Client: The target is an F5/8 type C domain-containing protein from Terriglobia: MAPAFLLPESTAREGGQGPEFRLDAHTRQPLLLTLGINRILEQESLEVSVWGSCDGKEWRPLVAFPPKSYCGKYHLTLDLARHSDVAMLRAQWTMSRWDQDRPQPLFGFYVYAEELQLHVAGAA

The starting nanobody, numbered sequentially, is: EVQLVESGGGVVQPGGSLRLSCVASRITYELNAIAWYRQTPGNQRDWLATIFISGTSFYADSVKGRFTVSRDNAKNTVYLQMNSLRPEDTALYYCRDVADDYWGQGTLVTVSS

Predicted complex (target, then binder):
Amino acid sequence: MAPAFLLPESTAREGGQGPEFRLDAHTRQPLLLTLGINRILEQESLEVSVWGSCDGKEWRPLVAFPPKSYCGKYHLTLDLARHSDVAMLRAQWTMSRWDQDRPQPLFGFYVYAEELQLHVAGAA
Amino acid sequence: EVQLVESGGGVVQPGGSLRLSCVASRITYELNAIAWYRQTPGNQRDWLATIFISGTSFYADSVKGRFTVSRDNAKNTVYLQMNSLRPEDTALYYCRDVADDYWGQGTLVTVSS
């Protein structure tokens, strides 16, 4: 698949989900997922996960970034070969609040996906 | 090497309850996001529920309202509470550490009179 944003840069104050992204029918390579967090107003945590579905109706989580409380770029690998029934992906996120009296958090972030190139010495 | 270990399976009557547990084979291995699956003979494993480190949980529609996944991070244990069990819930139940992709051996649940 060509590199793409599963979630274009977004600003959020509560949990949510991104648009559905359809995979190429022959995508078998692992994906490198990048969570970029470029803005945080309150120091709470953002939990981002990537979900898969075969038909857009039933979704299940495939991989989840650990909770993040700092700006930065974070990476995970998603091995689609272990999820051969999955035809589409969607980013989802939640936010942890310690106390209901605090101001709502704000996170500016994106989720980017690209094929992980695996270079194996001597393979051929 | 780390393996996941399920326990708590058994025989129960329809309408009954069971609680399954998932632990790591090594006490020092901290569980990450854990998913529960079940499988009947000749079929693929079906996803049931996932719980993240934060405690955030998601459920398949087929078990929503009847099953509850939970975790006790101090005990490094994940639970699946199954209520209002039906004969169609009879299956081999697995936990899976999604981040590291470790599976357990499964624990059998039989719902019958």

Consultant: All structures and outcomes here are model predictions, untested by experiment.

Client: The binder's Asp100, in CDR3, has no steady target contact. Is the Asp100Tyr variant a stronger binder than the starting design?

Consultant: Yes, it is predicted to be much stronger, and becomes the baseline. Tyr100 lies against the target's Pro66 and Leu76, nonpolar partners that probably suit a ring better than a charge. The pose also shifts: the binder's Arg96 hydrogen-bonds to the backbone of target Leu62, while its Val98 meets Val63 and forms a backbone hydrogen bond with Ala64.

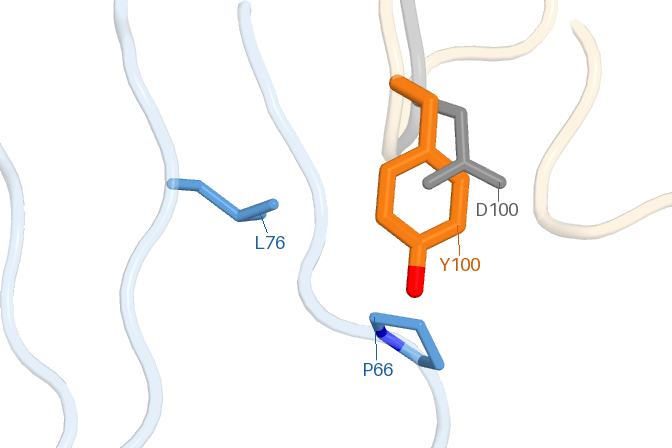
Asp100Tyr near target Pro66 and Leu76, with the old side chain gray (overlaid on the new pose), the new one orange and target residues blue. Each close-up shows one of several predicted models, with close polar atoms joined by dashes; the discussion ignores those that don't recur across predictions.

Client: Binder Thr50, in CDR2, rests on target Pro61. Is Thr50Trp an upgrade over the baseline?

Consultant: No, it's a large predicted downgrade. The nanobody can't be placed reliably, perhaps because the bulky indole has no room here.

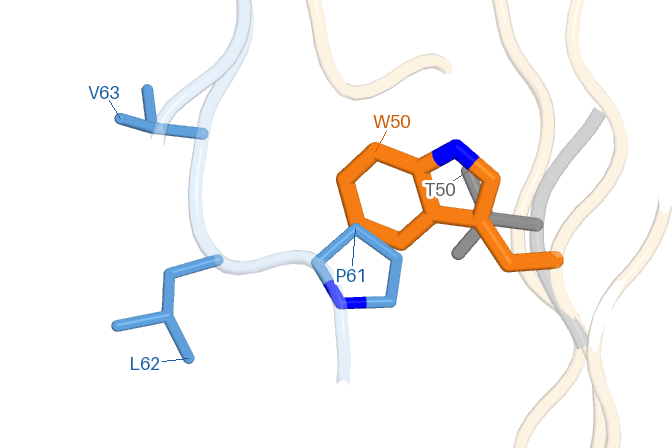
Thr50Trp beside target Pro61, Leu62 and Val63.

Client: Binder Asn32, in CDR1, only grazes target Pro66. Does Asn32Leu hold onto the target as well?

Consultant: Yes, and far better in the predictions, so it joins the baseline. Leu32 meets target Pro67, plausibly extending the nonpolar patch. Binder Trp47 gains target Trp51, and binder Ile53 and Ser54 engage Glu47, although Thr50 and Phe52 leave Pro61 and Val98 loses its backbone hydrogen bond.

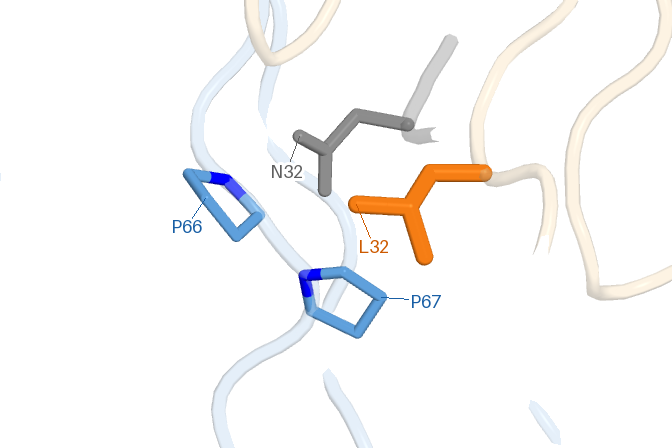
Asn32Leu with target Pro66 and Pro67.

Client: Binder Ala99, in CDR3, sits against target Pro66. Is Ala99Glu predicted to be the better binder?

Consultant: No, predicted much worse, with no dependable binding arrangement. A carboxylate would probably lose surrounding water here without finding a compensating partner.

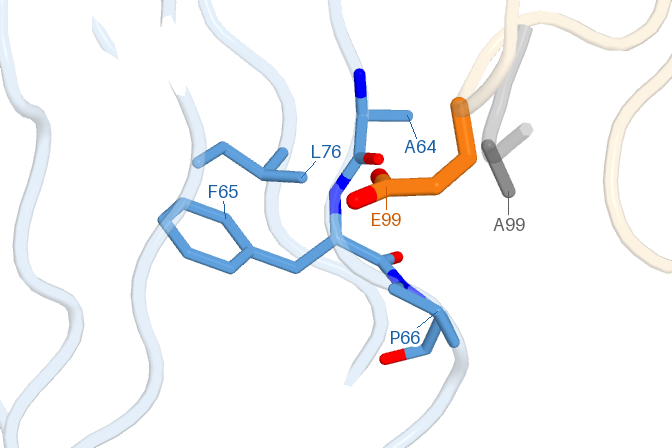
Ala99Glu, overlaid on the earlier pose, near target Ala64, Phe65, Pro66 and Leu76.

Client: Binder Asp101, also in CDR3, brushes target Arg82. Is Asp101Thr a stronger binder?

Consultant: No, it is modelled as far weaker. Threonine still brushes Arg82, but binder Arg96 loses its hydrogen bond to target Leu62. Aspartate may support the loop's shape, though its slight target contact doesn't explain so large a drop.

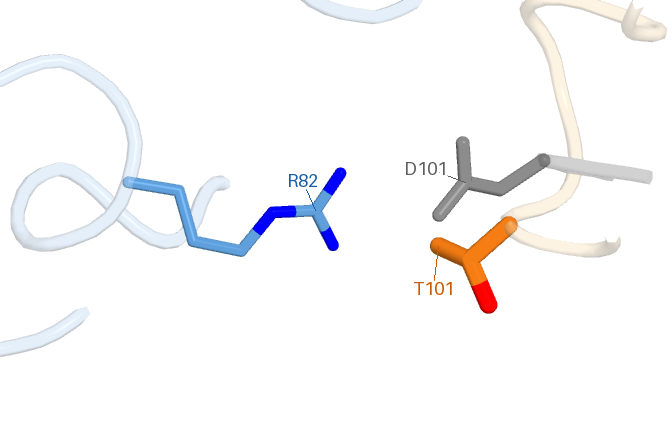
Asp101Thr near target Arg82.

Client: Binder Phe58, in CDR2, contacts target Trp51, while Asp101 skims Arg82. Is Phe58Trp with Asp101Lys an upgrade?

Consultant: No, a steep computed downgrade, leaving the placement uncertain. Tryptophan could crowd Trp51 and lysine could repel Arg82, but their effects can't be separated.

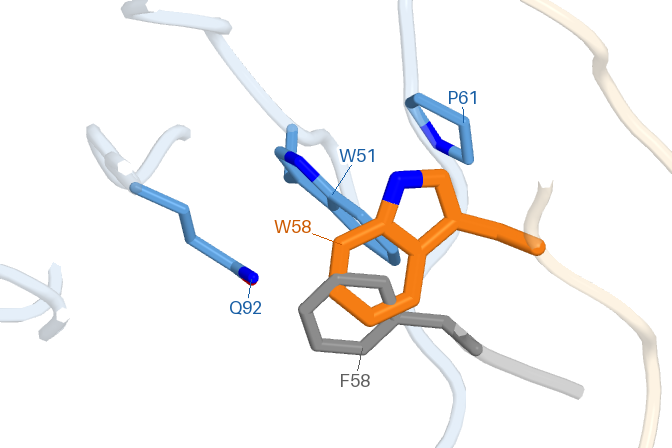
Phe58Trp among target Trp51, Pro61 and Gln92.

Client: Binder Ser54, in CDR2, hydrogen-bonds to target Thr94 and, through its backbone, to Glu47. Does Ser54Asp hold on as well?

Consultant: No, its predicted hold is far poorer, and no trustworthy pose emerges. Aspartate replaces a compact hydroxyl and brings negative charge near Glu47, either of which may hurt.

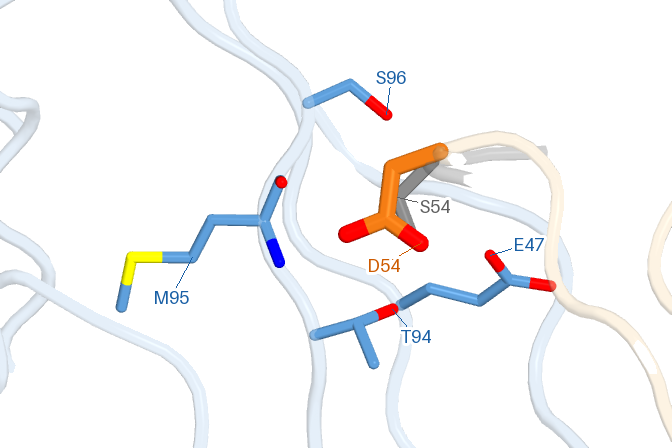
Ser54Asp near target Glu47, Thr94, Met95 and Ser96.

Client: Take that same serine, bonded to target Glu47 and Thr94, and Phe58, against target Trp51. Is Ser54Thr with Phe58Met the better binder?

Consultant: No, predicted much worse. Thr54 touches target Ser96 but lacks serine's hydrogen bonds, while Met58 reaches target Trp51 and Gln92. Binder Trp47 and Phe52 add contacts too. Losing the bonds or the aromatic ring may outweigh those gains.

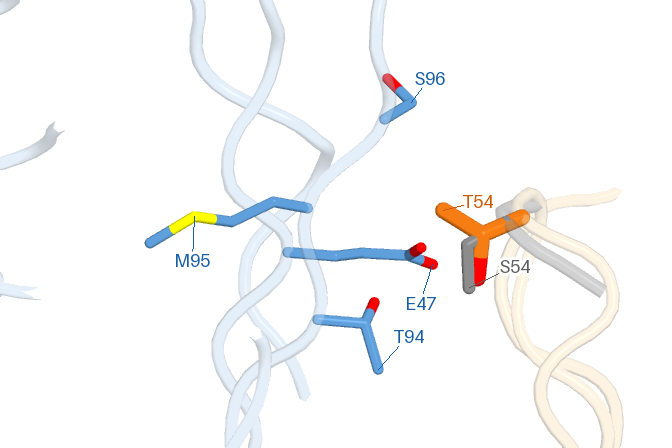
Ser54Thr with target Glu47, Thr94, Met95 and Ser96.

Client: Binder Thr56, in CDR2, leans on target Thr94. Is Thr56Ile a stronger binder?

Consultant: No, weaker by prediction. Isoleucine keeps that contact, and binder Val98 regains its backbone bond to target Ala64, so the contacts don't explain the decline.

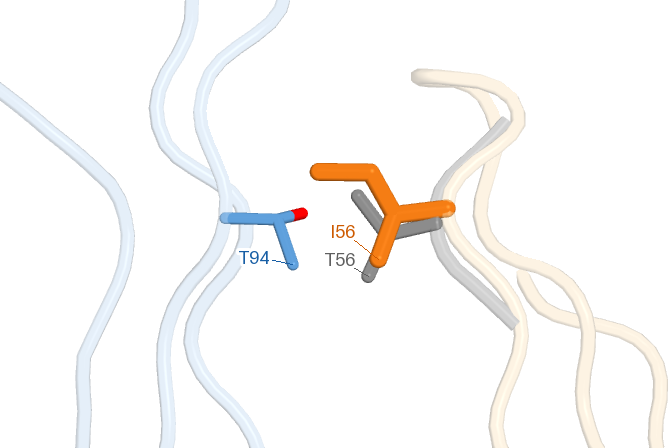
Thr56Ile beside target Thr94.

Client: Binder Leu32 contacts target Pro67, and Asp101 lightly touches Arg82. Is Leu32Tyr with Asp101Glu an upgrade?

Consultant: No, it's a large predicted downgrade. Tyr32 spans target Pro66 and Pro67, and Glu101 forms a salt bridge with Arg82, but binder Tyr100 loses Pro66. The new ring may displace it, though either substitution could be responsible.

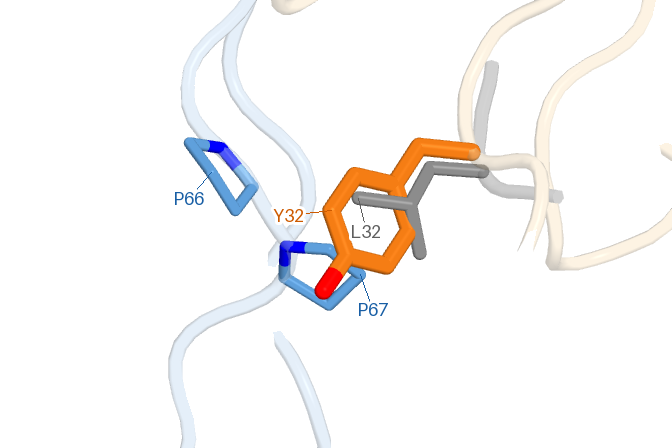
Leu32Tyr with target Pro66 and Pro67.

Client: Binder Thr56 rests against target Thr94, and Ala99 against Pro66. Does Thr56Ala with Ala99Val hold on as well?

Consultant: Yes, and even better as modelled, so both enter the baseline. Ala56 retains Thr94, Val99 covers target Ala64, Phe65 and Pro66, and binder Trp47 gains target Trp59. Valine plausibly fills nonpolar space, but neither substitution can take the credit alone.

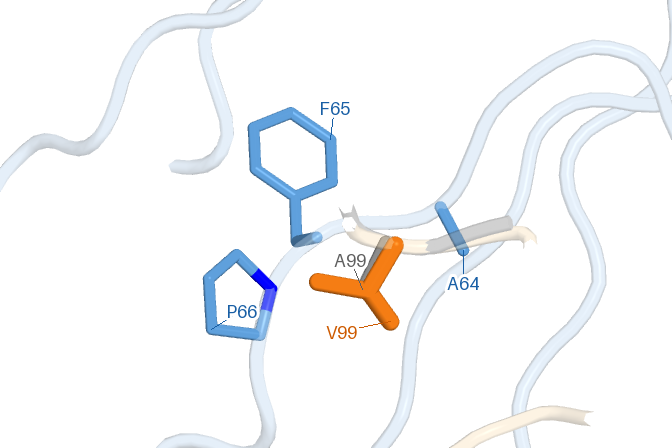
Ala99Val against target Ala64, Phe65 and Pro66.

Client: Binder Ala56 now touches target Thr94. Is Ala56Leu the better binder?

Consultant: No, predicted worse. Leucine keeps Thr94, but binder Trp47 loses target Trp59. Together with the isoleucine result, this suggests that extra nonpolar bulk is unwelcome here.

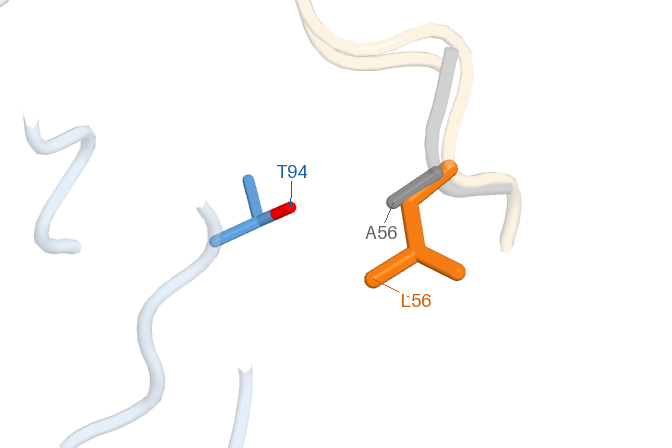
Ala56Leu beside target Thr94.

Client: Binder Phe52, in CDR2, contacts target Glu47, Ser49, Trp51 and Thr94, while Ser54 hydrogen-bonds to Glu47, Thr94 and Ser96. Is Phe52Leu with Ser54Asn a stronger binder?

Consultant: No, it is expected to be much weaker, and can't be positioned with confidence. The pair removes both a broad ring and a small hydroxyl from the target's strands, and either loss could matter.

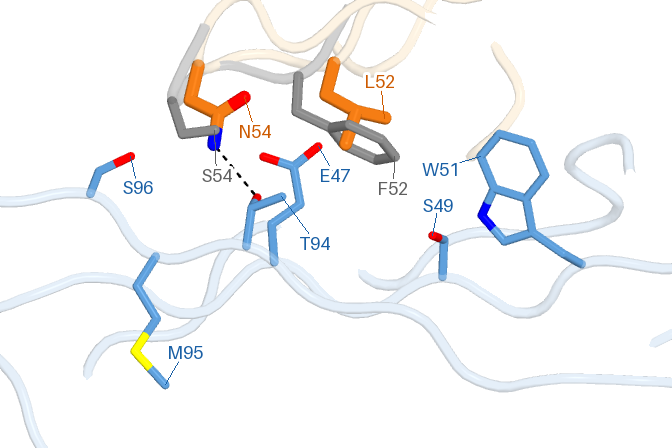
Phe52Leu and Ser54Asn near target Glu47, Ser49, Trp51, Thr94 and Ser96.

Client: Starting from those same contacts, is Phe52His with Ser54Tyr an upgrade?

Consultant: No, a major predicted downgrade, again with an unreliable pose. Histidine is smaller and more polar than phenylalanine, and tyrosine may overfill serine's site. Their contributions remain unresolved.

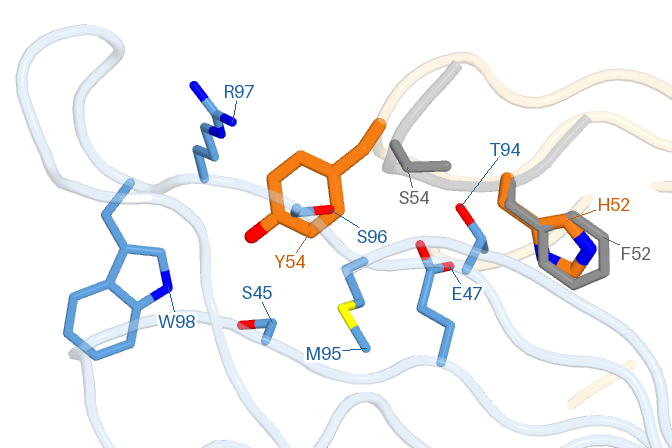
Phe52His and Ser54Tyr, overlaid on the earlier pose, near target Glu47, Thr94, Ser96 and Trp98.

Client: What about changing only Ser54, with its bonds to target Glu47, Thr94 and Ser96? Does Ser54Leu hold on as well?

Consultant: No, its computed hold is much poorer. Leucine touches target Ser45, Glu47 and Met95 and keeps the backbone bond to Glu47, but the other two bonds disappear. Binder Thr50 regains target Pro61, while Leu32 loses Pro67. Every variant replacing this serine fares badly, suggesting that both its size and its hydroxyl count.

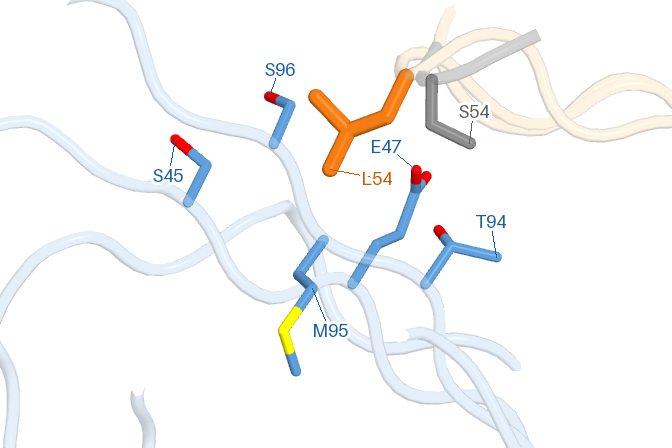
Ser54Leu among target Ser45, Glu47, Thr94, Met95 and Ser96.

Client: Binder Thr50 has only a glancing contact with target Pro61. Is Thr50Val the better binder?

Consultant: No, predicted comparable, so threonine stays. Valine meets target Trp51 and Pro61, while binder Trp47 loses Trp59. Unlike tryptophan, valine is about threonine's size, which probably explains why it is tolerated.

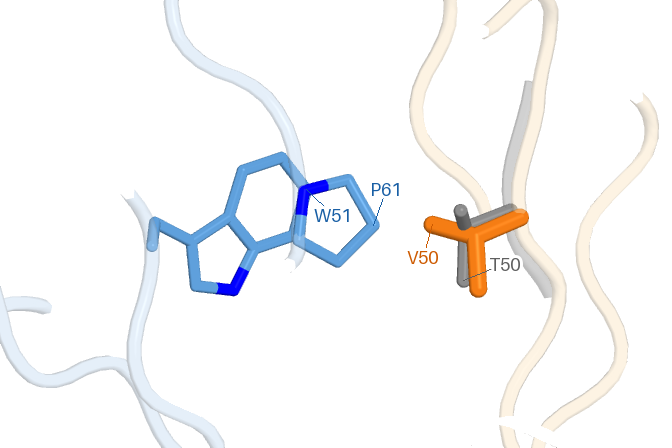
Thr50Val beside target Trp51 and Pro61.

Client: Which design is best overall?

Consultant: The one carrying Asn32Leu, Thr56Ala, Ala99Val and Asp100Tyr, predicted to bind far better than the starting design, with a confidently modelled interface: EVQLVESGGGVVQPGGSLRLSCVASRITYELLAIAWYRQTPGNQRDWLATIFISGASFYADSVKGRFTVSRDNAKNTVYLQMNSLRPEDTALYYCRDVVYDYWGQGTLVTVSS

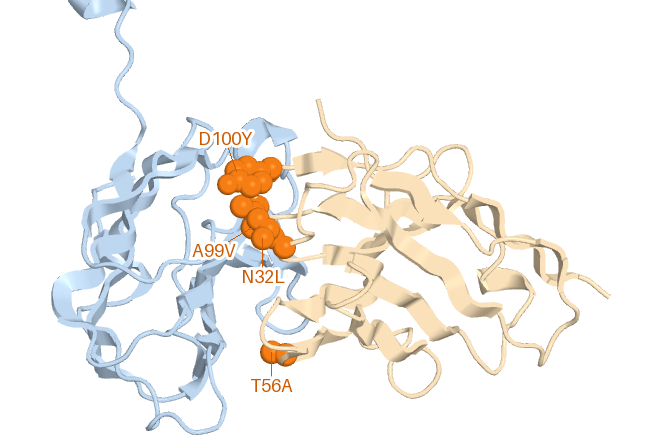
The final complex, with the target pale blue, the binder pale orange and the substituted side chains as orange spheres.

Client: So what does this target want from a binder?

Consultant: The predictions favor nonpolar coverage of the target's Val63 to Pro67 stretch, supplied by binder Leu32, Val98, Val99 and Tyr100, with Arg96 bonding to the backbone of Leu62. Around target Trp51, they favor retaining the binder's aromatic Trp47, Phe52 and Phe58, although none is changed in isolation. Binder position 54 does best with serine, hydrogen-bonding to target Glu47, Thr94 and Ser96, and positions 50 and 56 with small side chains.

They argue against negative charge at binder positions 54, 99 and 100, bulk at 50, 54 and 56, and replacing Asp101 despite its faint contact. Added contacts, even a salt bridge, don't ensure better predicted binding, especially when existing ones are lost.